The target was an ImmA/IrrE family metallo-endopeptidase.

Target sequence: MREASEIELIWAENLPDGVLGATNGKQIWLSSKQFQTERRCTLTHELVHIELGHDGCQPVAVEKQVCVEAARRLITIDQLRTWLPWALSMEELAECLWVDEDTLKARLENLTAEELQELSTVLSD

Starting nanobody, numbered sequentially along its chain: QVQLQESGGGLVQPGGSLRLSCAASGSISSMWLLGWYRQPPGKQREWVATILIGDRTAYADSVKGRFAISRDNAKNTVYLQMNDLKPEDTAVYYCNAIHAGRSSWGQGTQVTVSS

Modelled complex:
Amino acid sequence: MREASEIELIWAENLPDGVLGATNGKQIWLSSKQFQTERRCTLTHELVHIELGHDGCQPVAVEKQVCVEAARRLITIDQLRTWLPWALSMEELAECLWVDEDTLKARLENLTAEELQELSTVLSD
Amino acid sequence: QVQLQESGGGLVQPGGSLRLSCAASGSISSMWLLGWYRQPPGKQREWVATILIGDRTAYADSVKGRFAISRDNAKNTVYLQMNDLKPEDTAVYYCNAIHAGRSSWGQGTQVTVSS
Repeated sequence: MREASEIELIWAENLPDGVLGATNGKQIWLSSKQFQTERRCTLTHELVHIELGHDGCQPVAVEKQVCVEAARRLITIDQLRTWLPWALSMEELAECLWVDEDTLKARLENLTAEELQELSTVLSD
Repeated sequence: QVQLQESGGGLVQPGGSLRLSCAASGSISSMWLLGWYRQPPGKQREWVATILIGDRTAYADSVKGRFAISRDNAKNTVYLQMNDLKPEDTAVYYCNAIHAGRSSWGQGTQVTVSS
């Protein structure tokens, strides 16, 4: 067996109320009580924590940064170009992008001026 | 498909102000992107400003700080407040809306900035 640093995924039924995921830097615990879309978003969120070297509770400002970064990974500008013209609601857009609405909201609220300009240019066709 | 009609253009001296309006034939409250574009004489149409459904706004560098886009959902109208106008702002201004796979354009309103 090669020795390698790998991230272990653990499904948990006993996480504290309101906790969908957690990490200690080497293991990710995911609540087994969440839907597939939520699992995808939670996993990405915890992976960002690991990449940033977080190994415990983080301040609110840092958690917000992690949420925004996870949302940027899950929702590229190209995906927004693809689905934004078709969706009729926040819920429908989130379904098309295969993310939860909180992740979509984080993405939209943190679009840069350059990203808005890019979306406007492409969608004017 | 929503119909858009621009108004409020005209002749103005440099440094002056104009407010453009874009009246929509239907509800704009659910539209993803509402925007203003302009076509200067002899040039291609260029982006000016966008307002996203969450009310985030963005502007072309050439108008940043001078123009402000807004909307009034009750009146189904999009506005472009243009301040400190310069001769290079002379163009036909077009309103644009994106919703449900459709892009709608108005017919344009002329803005001329000249002394």

None of these binders was made or tested, so all structures and binding effects are predictions.

## Step 1: R56W+A100Y

The binder's Arg56, in CDR2, hydrogen-bonded to the backbone of target Glu109 and Leu111, while Ala100, in CDR3, bonded backbone to backbone with target Pro85. Relative to the starting baseline, R56W+A100Y made the nanobody a poorer predicted binder. The variant could not be placed reliably, so neither change could be singled out.

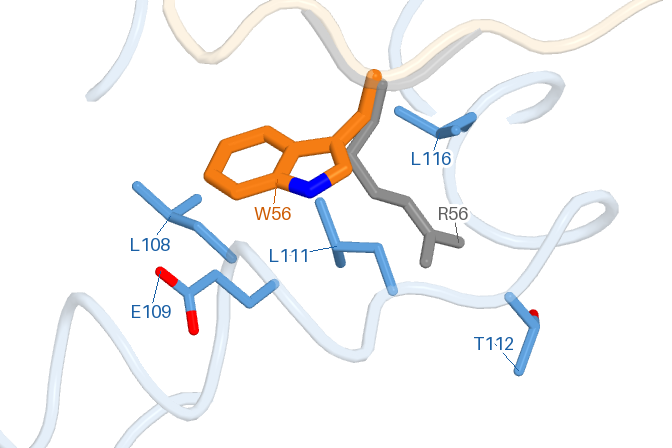
R56W is overlaid on the earlier pose near target Glu109 and Leu111, with the old side chain gray, the new one orange and target residues blue. Throughout, dashed lines are the polar contacts of just the one model drawn; the discussion ignores those that don't recur across predictions.

## Step 2: L33N

The binder's Leu33, in CDR1, lay against Leu119 and Leu123 on a target helix. When L33N was introduced, predicted binding stayed about the same, and the baseline was kept. Asn33 hydrogen-bonded to the Leu119 backbone and the binder shifted, perhaps gaining enough to offset the lost hydrophobic packing.

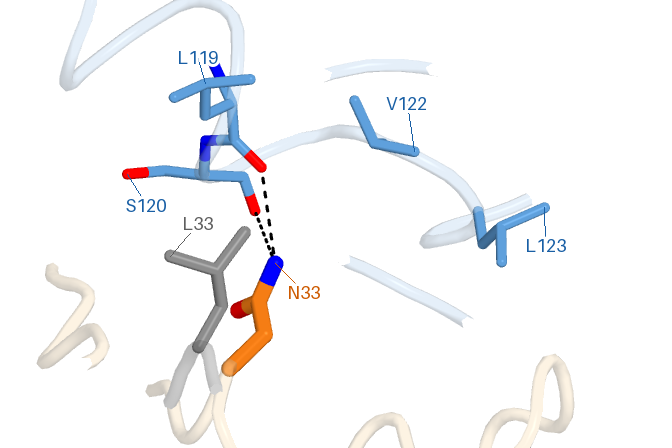
L33N is shown beside target Leu119 and Leu123.

## Step 3: G101Y

The binder's Gly101, in CDR3, offered only a backbone hydrogen bond to target Pro85. Comparing G101Y with the baseline gave a large predicted advantage to the variant, which became the new baseline. Tyr101 kept the bond and packed against target Trp86, while binder Ala100 reached target Leu88. Contact between the aromatic rings probably buried surface that glycine had left exposed.

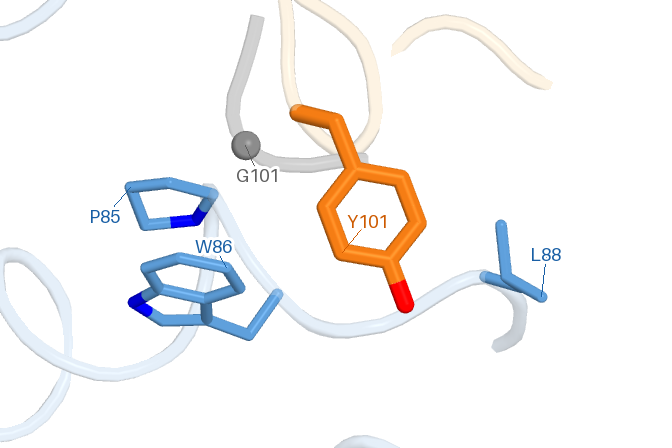
G101Y is shown with target Pro85, Trp86 and Leu88.

## Step 4: L33S

The binder's Leu33 now rested on target Leu119 alone. L33S greatly weakened predicted binding, and no dependable complex emerged. Since asparagine had been tolerated on the earlier baseline, polarity alone seemed an unlikely cause. Serine may have been too short either to pack like leucine or to bond like asparagine.

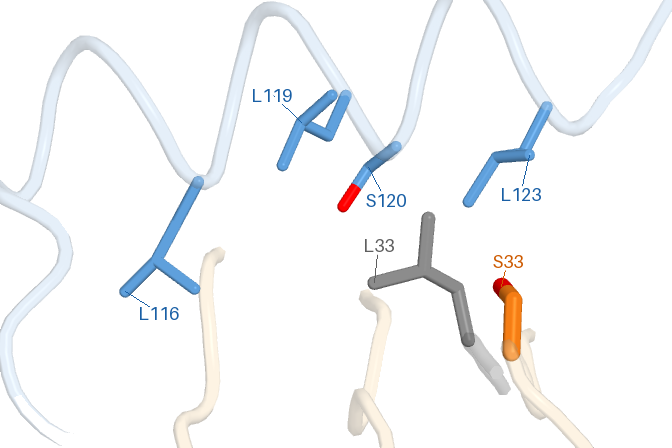
L33S appears near target Leu116, Leu119 and Leu123.

## Step 5: Y101L

The binder's Tyr101 touched target Trp86 and bonded to the Pro85 backbone. Relative to the baseline, Y101L made a poorer predicted binder. Leu101 kept the bond and touched both residues, although binder Ala100 lost target Leu88. A flat aromatic ring probably suited Trp86 better than a branched chain did.

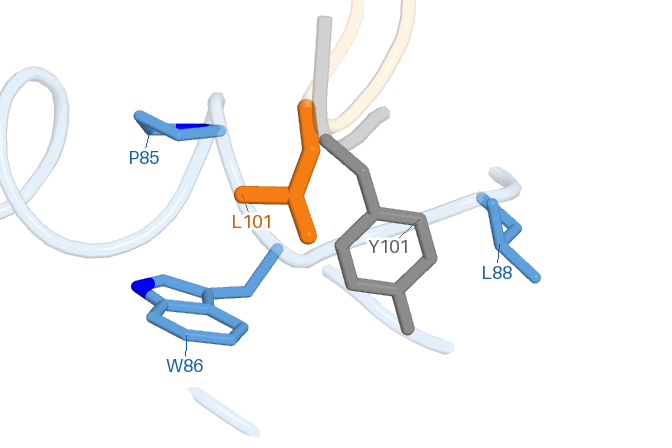
Y101L is drawn beside target Pro85 and Trp86.

## Step 6: I98R

The binder's Ile98, in CDR3, sat against target Ser120, Leu123 and Ser124. With I98R introduced, predicted binding weakened sharply. The variant's placement was uncertain, but burying a charge beside Leu123 without an acidic partner would plausibly be costly.

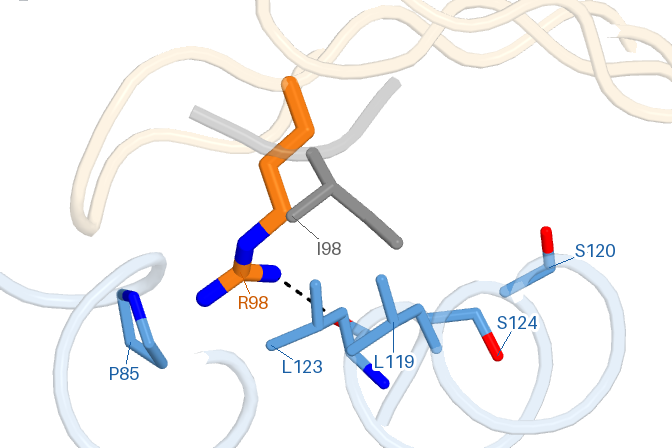
I98R is shown among target Pro85, Ser120, Leu123 and Ser124.

## Step 7: R56F+N96Q

The binder's Arg56 bonded to the backbone of target Glu109 and Leu111, whereas Asn96, in CDR3, only grazed target Ser124. Against R56F+N96Q, the baseline held a large predicted advantage. The model settled on no reliable arrangement. Phenylalanine cannot donate arginine's side-chain hydrogen bonds, though the longer Gln96 may also have contributed.

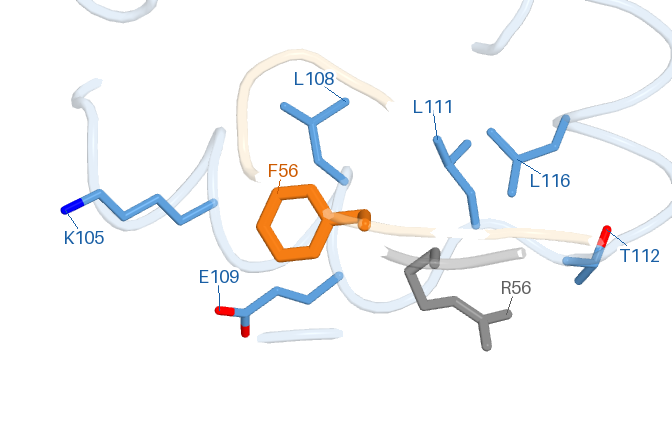
R56F appears near target Glu109 and Leu111.

## Step 8: I98Y+H99R

The binder's Ile98 touched target Ser120, Leu123 and Ser124, and neighboring His99 had no consistent partner. I98Y+H99R improved predicted binding, and both changes joined the baseline. Tyr98 spanned target Leu84, Pro85 and Leu123, while Arg99 lay along target Leu88 and hydrogen-bonded to its backbone. Binder Tyr101 exchanged its bond to Pro85 for packing. The gain may have come from a ring bridging two target helices, from the new hold on the loop, or from both.

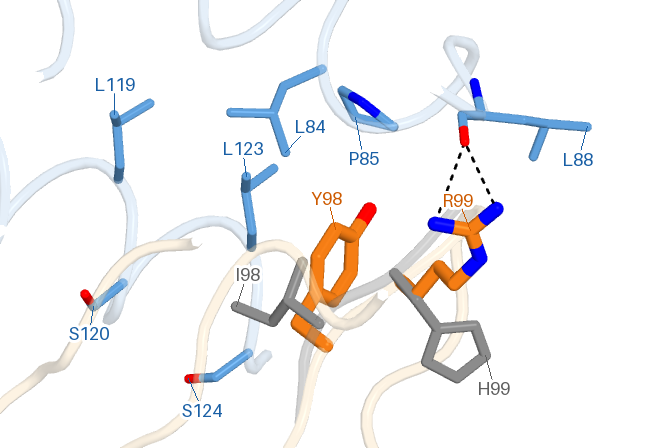
I98Y+H99R is shown with target Leu84, Pro85, Leu88 and Leu123.

## Step 9: Y98I+Y101G

The binder's Tyr98 and Tyr101 together covered target Leu84, Pro85, Trp86 and Leu123. Relative to the baseline, Y98I+Y101G made a far poorer predicted binder. Ile98 touched target Leu123 and Ser124, Gly101 made only the backbone bond to Pro85, and binder Arg99 lost its bond to target Leu88. Arg99 apparently could not sustain the gains without the tyrosines.

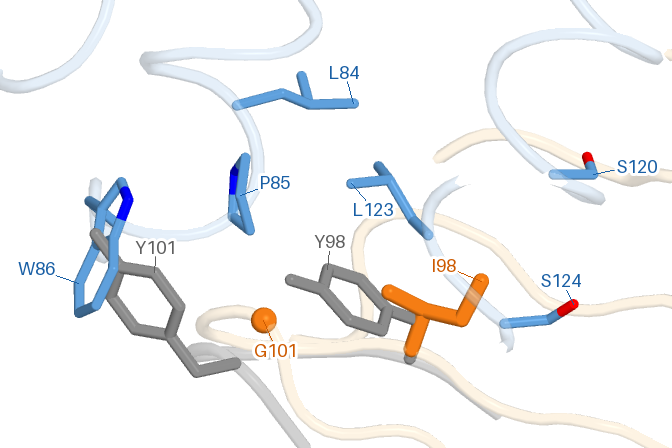
Y98I+Y101G is drawn with target Pro85, Trp86 and Leu123.

## Step 10: T50I+L52Q

In the binder's CDR2, Thr50 hydrogen-bonded to target Ser120 and touched Leu116, while Leu52 met target Leu108 and Leu116. When T50I+L52Q was introduced, predicted binding fell steeply. No trustworthy pose resulted. Removing a hydroxyl beside serine and placing an amide among leucines could each have spoiled a chemical match.

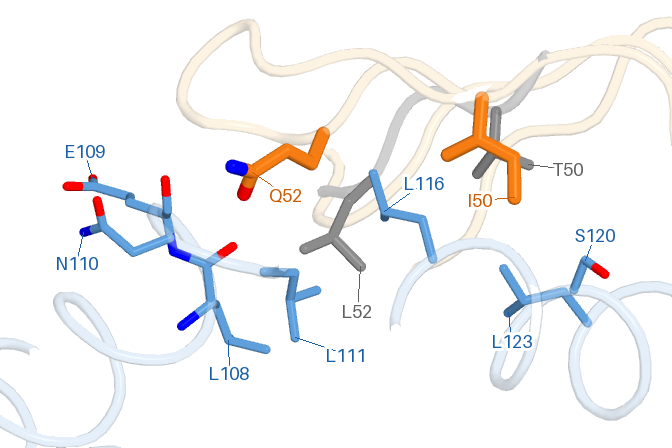
T50I+L52Q appears beside target Leu108, Leu116 and Ser120.

## Step 11: A100R

The binder's Ala100 only brushed target Pro85 and Leu88. Between A100R and the baseline, the predicted advantage went to the baseline. Arg100 did pack against Leu88, so the contacts did not explain the loss.

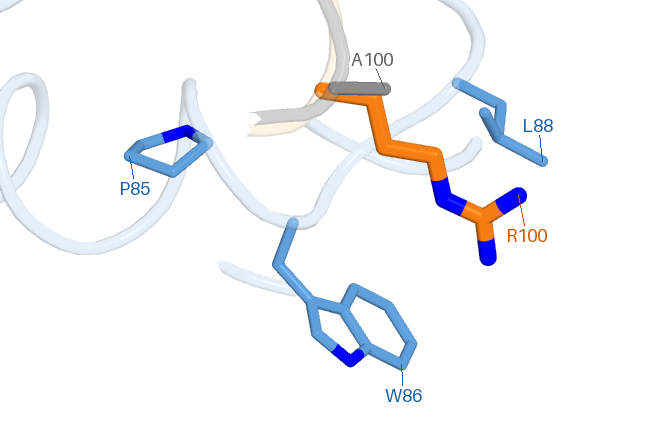
A100R is shown near target Pro85 and Leu88.

## Step 12: S103Y

The binder's Ser103, in CDR3, touched target Ser124 and hydrogen-bonded to its backbone. S103Y severely weakened predicted binding and left the complex poorly defined. Tyrosine's ring may have crowded this site or carried the hydroxyl too far out to keep the bond.

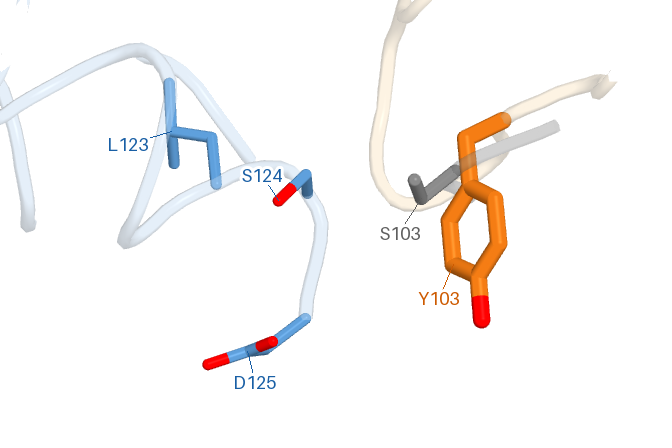
S103Y is drawn beside target Leu123, Ser124 and Asp125.

## Step 13: W32F

The binder's Trp32, in CDR1, nestled among target Leu84, Ala87, Ser89, Met90 and Leu93, hydrogen-bonding to the backbone of Leu84 and Ala87. Relative to the baseline, W32F made a much poorer predicted binder, with no convincing placement. An aromatic ring alone seemed insufficient, probably because phenylalanine is smaller and lacks the indole NH donor.

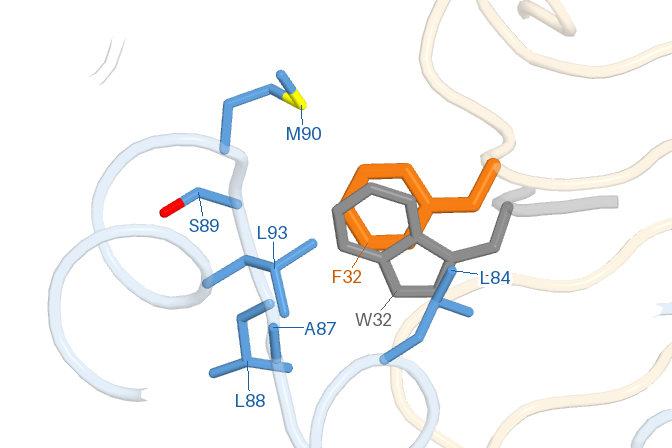
W32F is shown among target Leu84, Ala87, Met90 and Leu93.

## Step 14: L33M+R99L

The binder's Leu33 touched target Leu123, and Arg99 held target Leu88 through packing and a backbone bond. With L33M+R99L introduced, predicted binding weakened greatly. Met33 still reached Leu123, but Leu99 merely skimmed target Ala87 and Leu88, and binder Tyr98 lost target Leu84. A looser hold on the loop seemed the likelier cause, although the changes were not separated.

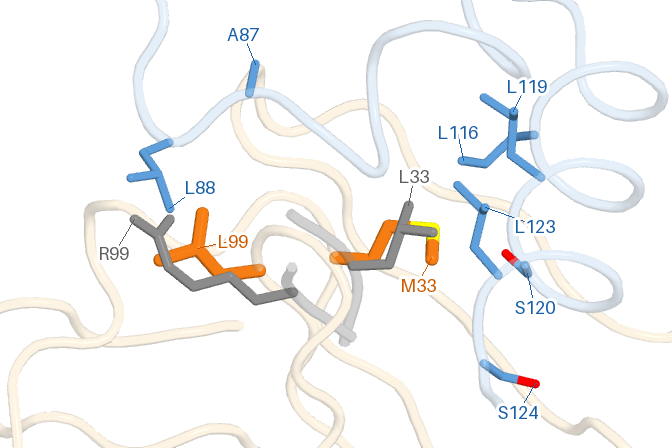
L33M+R99L appears with target Ala87, Leu88 and Leu123.

## Step 15: T50E+R56G

The binder's Thr50 met target Leu116 and Ser120, while Arg56 lay on target Glu109 and bonded to the Leu111 backbone. Comparing T50E+R56G with the baseline gave the baseline a large predicted advantage. New contacts could not be assigned reliably. Glutamate may have put a charge against Leu116, while glycine left no side chain to reach Leu111.

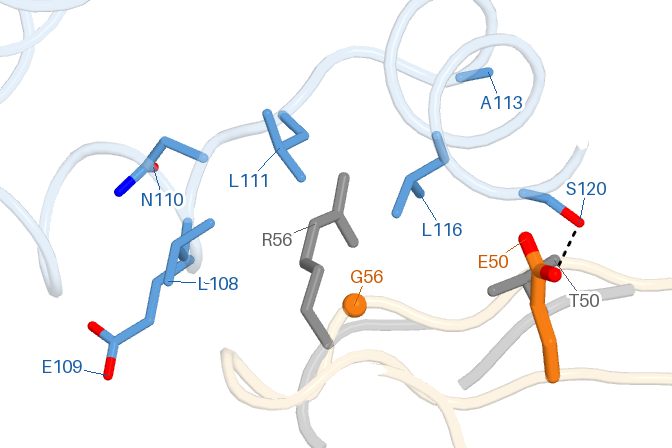
T50E+R56G is drawn with target Glu109, Leu111, Leu116 and Ser120.

## Step 16: G54V

The binder's Gly54, in CDR2, made no lasting contact with the target. G54V improved predicted binding and was carried into the baseline. Val54 packed against target Met90, Leu108 and Glu109 without disturbing other contacts. Its compact side chain probably covered a largely hydrophobic patch that had been vacant.

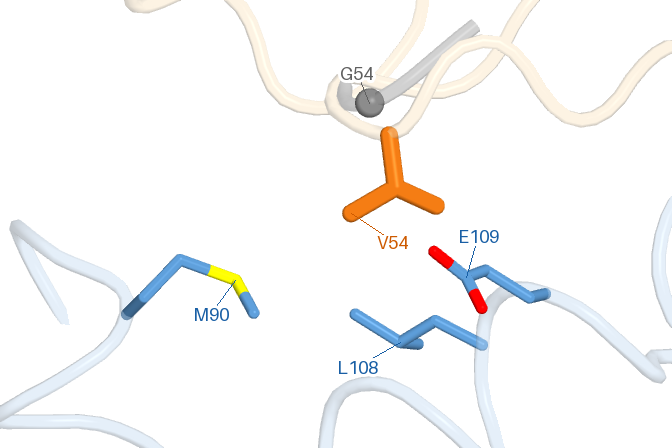
G54V is shown beside target Met90, Leu108 and Glu109.

## Step 17: T50H+Y101E

The binder's Thr50 touched target Leu116 and bonded to Ser120, while Tyr101 covered target Pro85 and Trp86. Relative to the baseline, T50H+Y101E made a far poorer predicted binder. His50 kept the Ser120 bond but left Leu116, and binder Tyr37, Trp47 and Leu52 lost contacts. Glu101 touched Trp86 and bonded to the Pro85 backbone. Histidine's bulk, a charge replacing the tyrosine ring, or both may have been responsible.

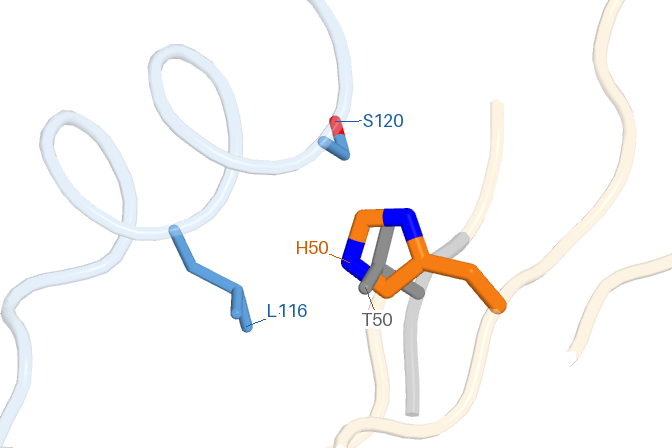
T50H appears beside target Leu116 and Ser120.

## Step 18: S103K

The binder's Ser103 still touched target Ser124 and bonded to its backbone. When S103K was introduced, predicted binding dropped sharply. Lys103 kept those contacts and added a bond to the backbone of target Asp125, while packing shifted around target Ala113 and Leu116. The contacts offered no clear explanation, but together with S103Y the result suggested a preference for a small residue.

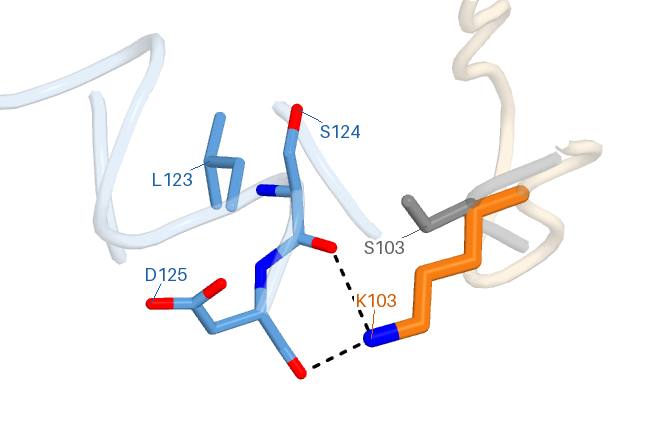
S103K is drawn near target Ser124 and Asp125.

## The resulting design

The best design carried G54V+I98Y+H99R+G101Y and was predicted to bind far better than the starting nanobody, with a confidently modelled interface.

Final sequence: QVQLQESGGGLVQPGGSLRLSCAASGSISSMWLLGWYRQPPGKQREWVATILIVDRTAYADSVKGRFAISRDNAKNTVYLQMNDLKPEDTAVYYCNAYRAYRSSWGQGTQVTVSS

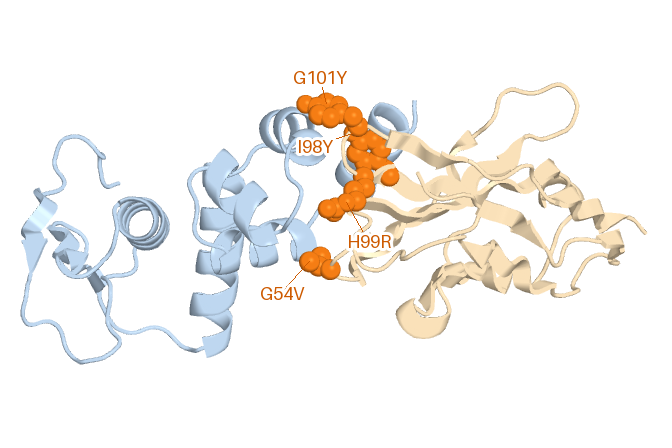
The final complex is shown with the target pale blue, the binder pale orange and the side chains that differ from the start as orange spheres.

The predictions favored aromatic side chains against the target's Leu84 to Leu93 stretch: tryptophan at binder position 32, tyrosine at 101 beside target Trp86, and tyrosine at 98 paired with arginine at 99. They also favored valine at binder position 54, against target Met90 and Leu108.

Along the target's C-terminal region, the favored binder kept Leu33 and Leu52 against leucines, the small hydroxyl residues Thr50 and Ser103 against serines, and Arg56 as a donor to the backbone. Positions 50, 52 and 56 were changed only in combinations, so their individual needs remained less certain. The binder's framework contributed Tyr37, Trp47, Trp105 and a salt bridge from Arg45 to target Asp125, none of which was varied.

The predictions disfavored shrinking binder Trp32, removing the ring at 101, enlarging Ser103, and placing serine at 33 or arginine at 98 or 100. An extra contact or hydrogen bond was not enough by itself, and the predicted gains came with side chains that covered more of the target's hydrophobic surface.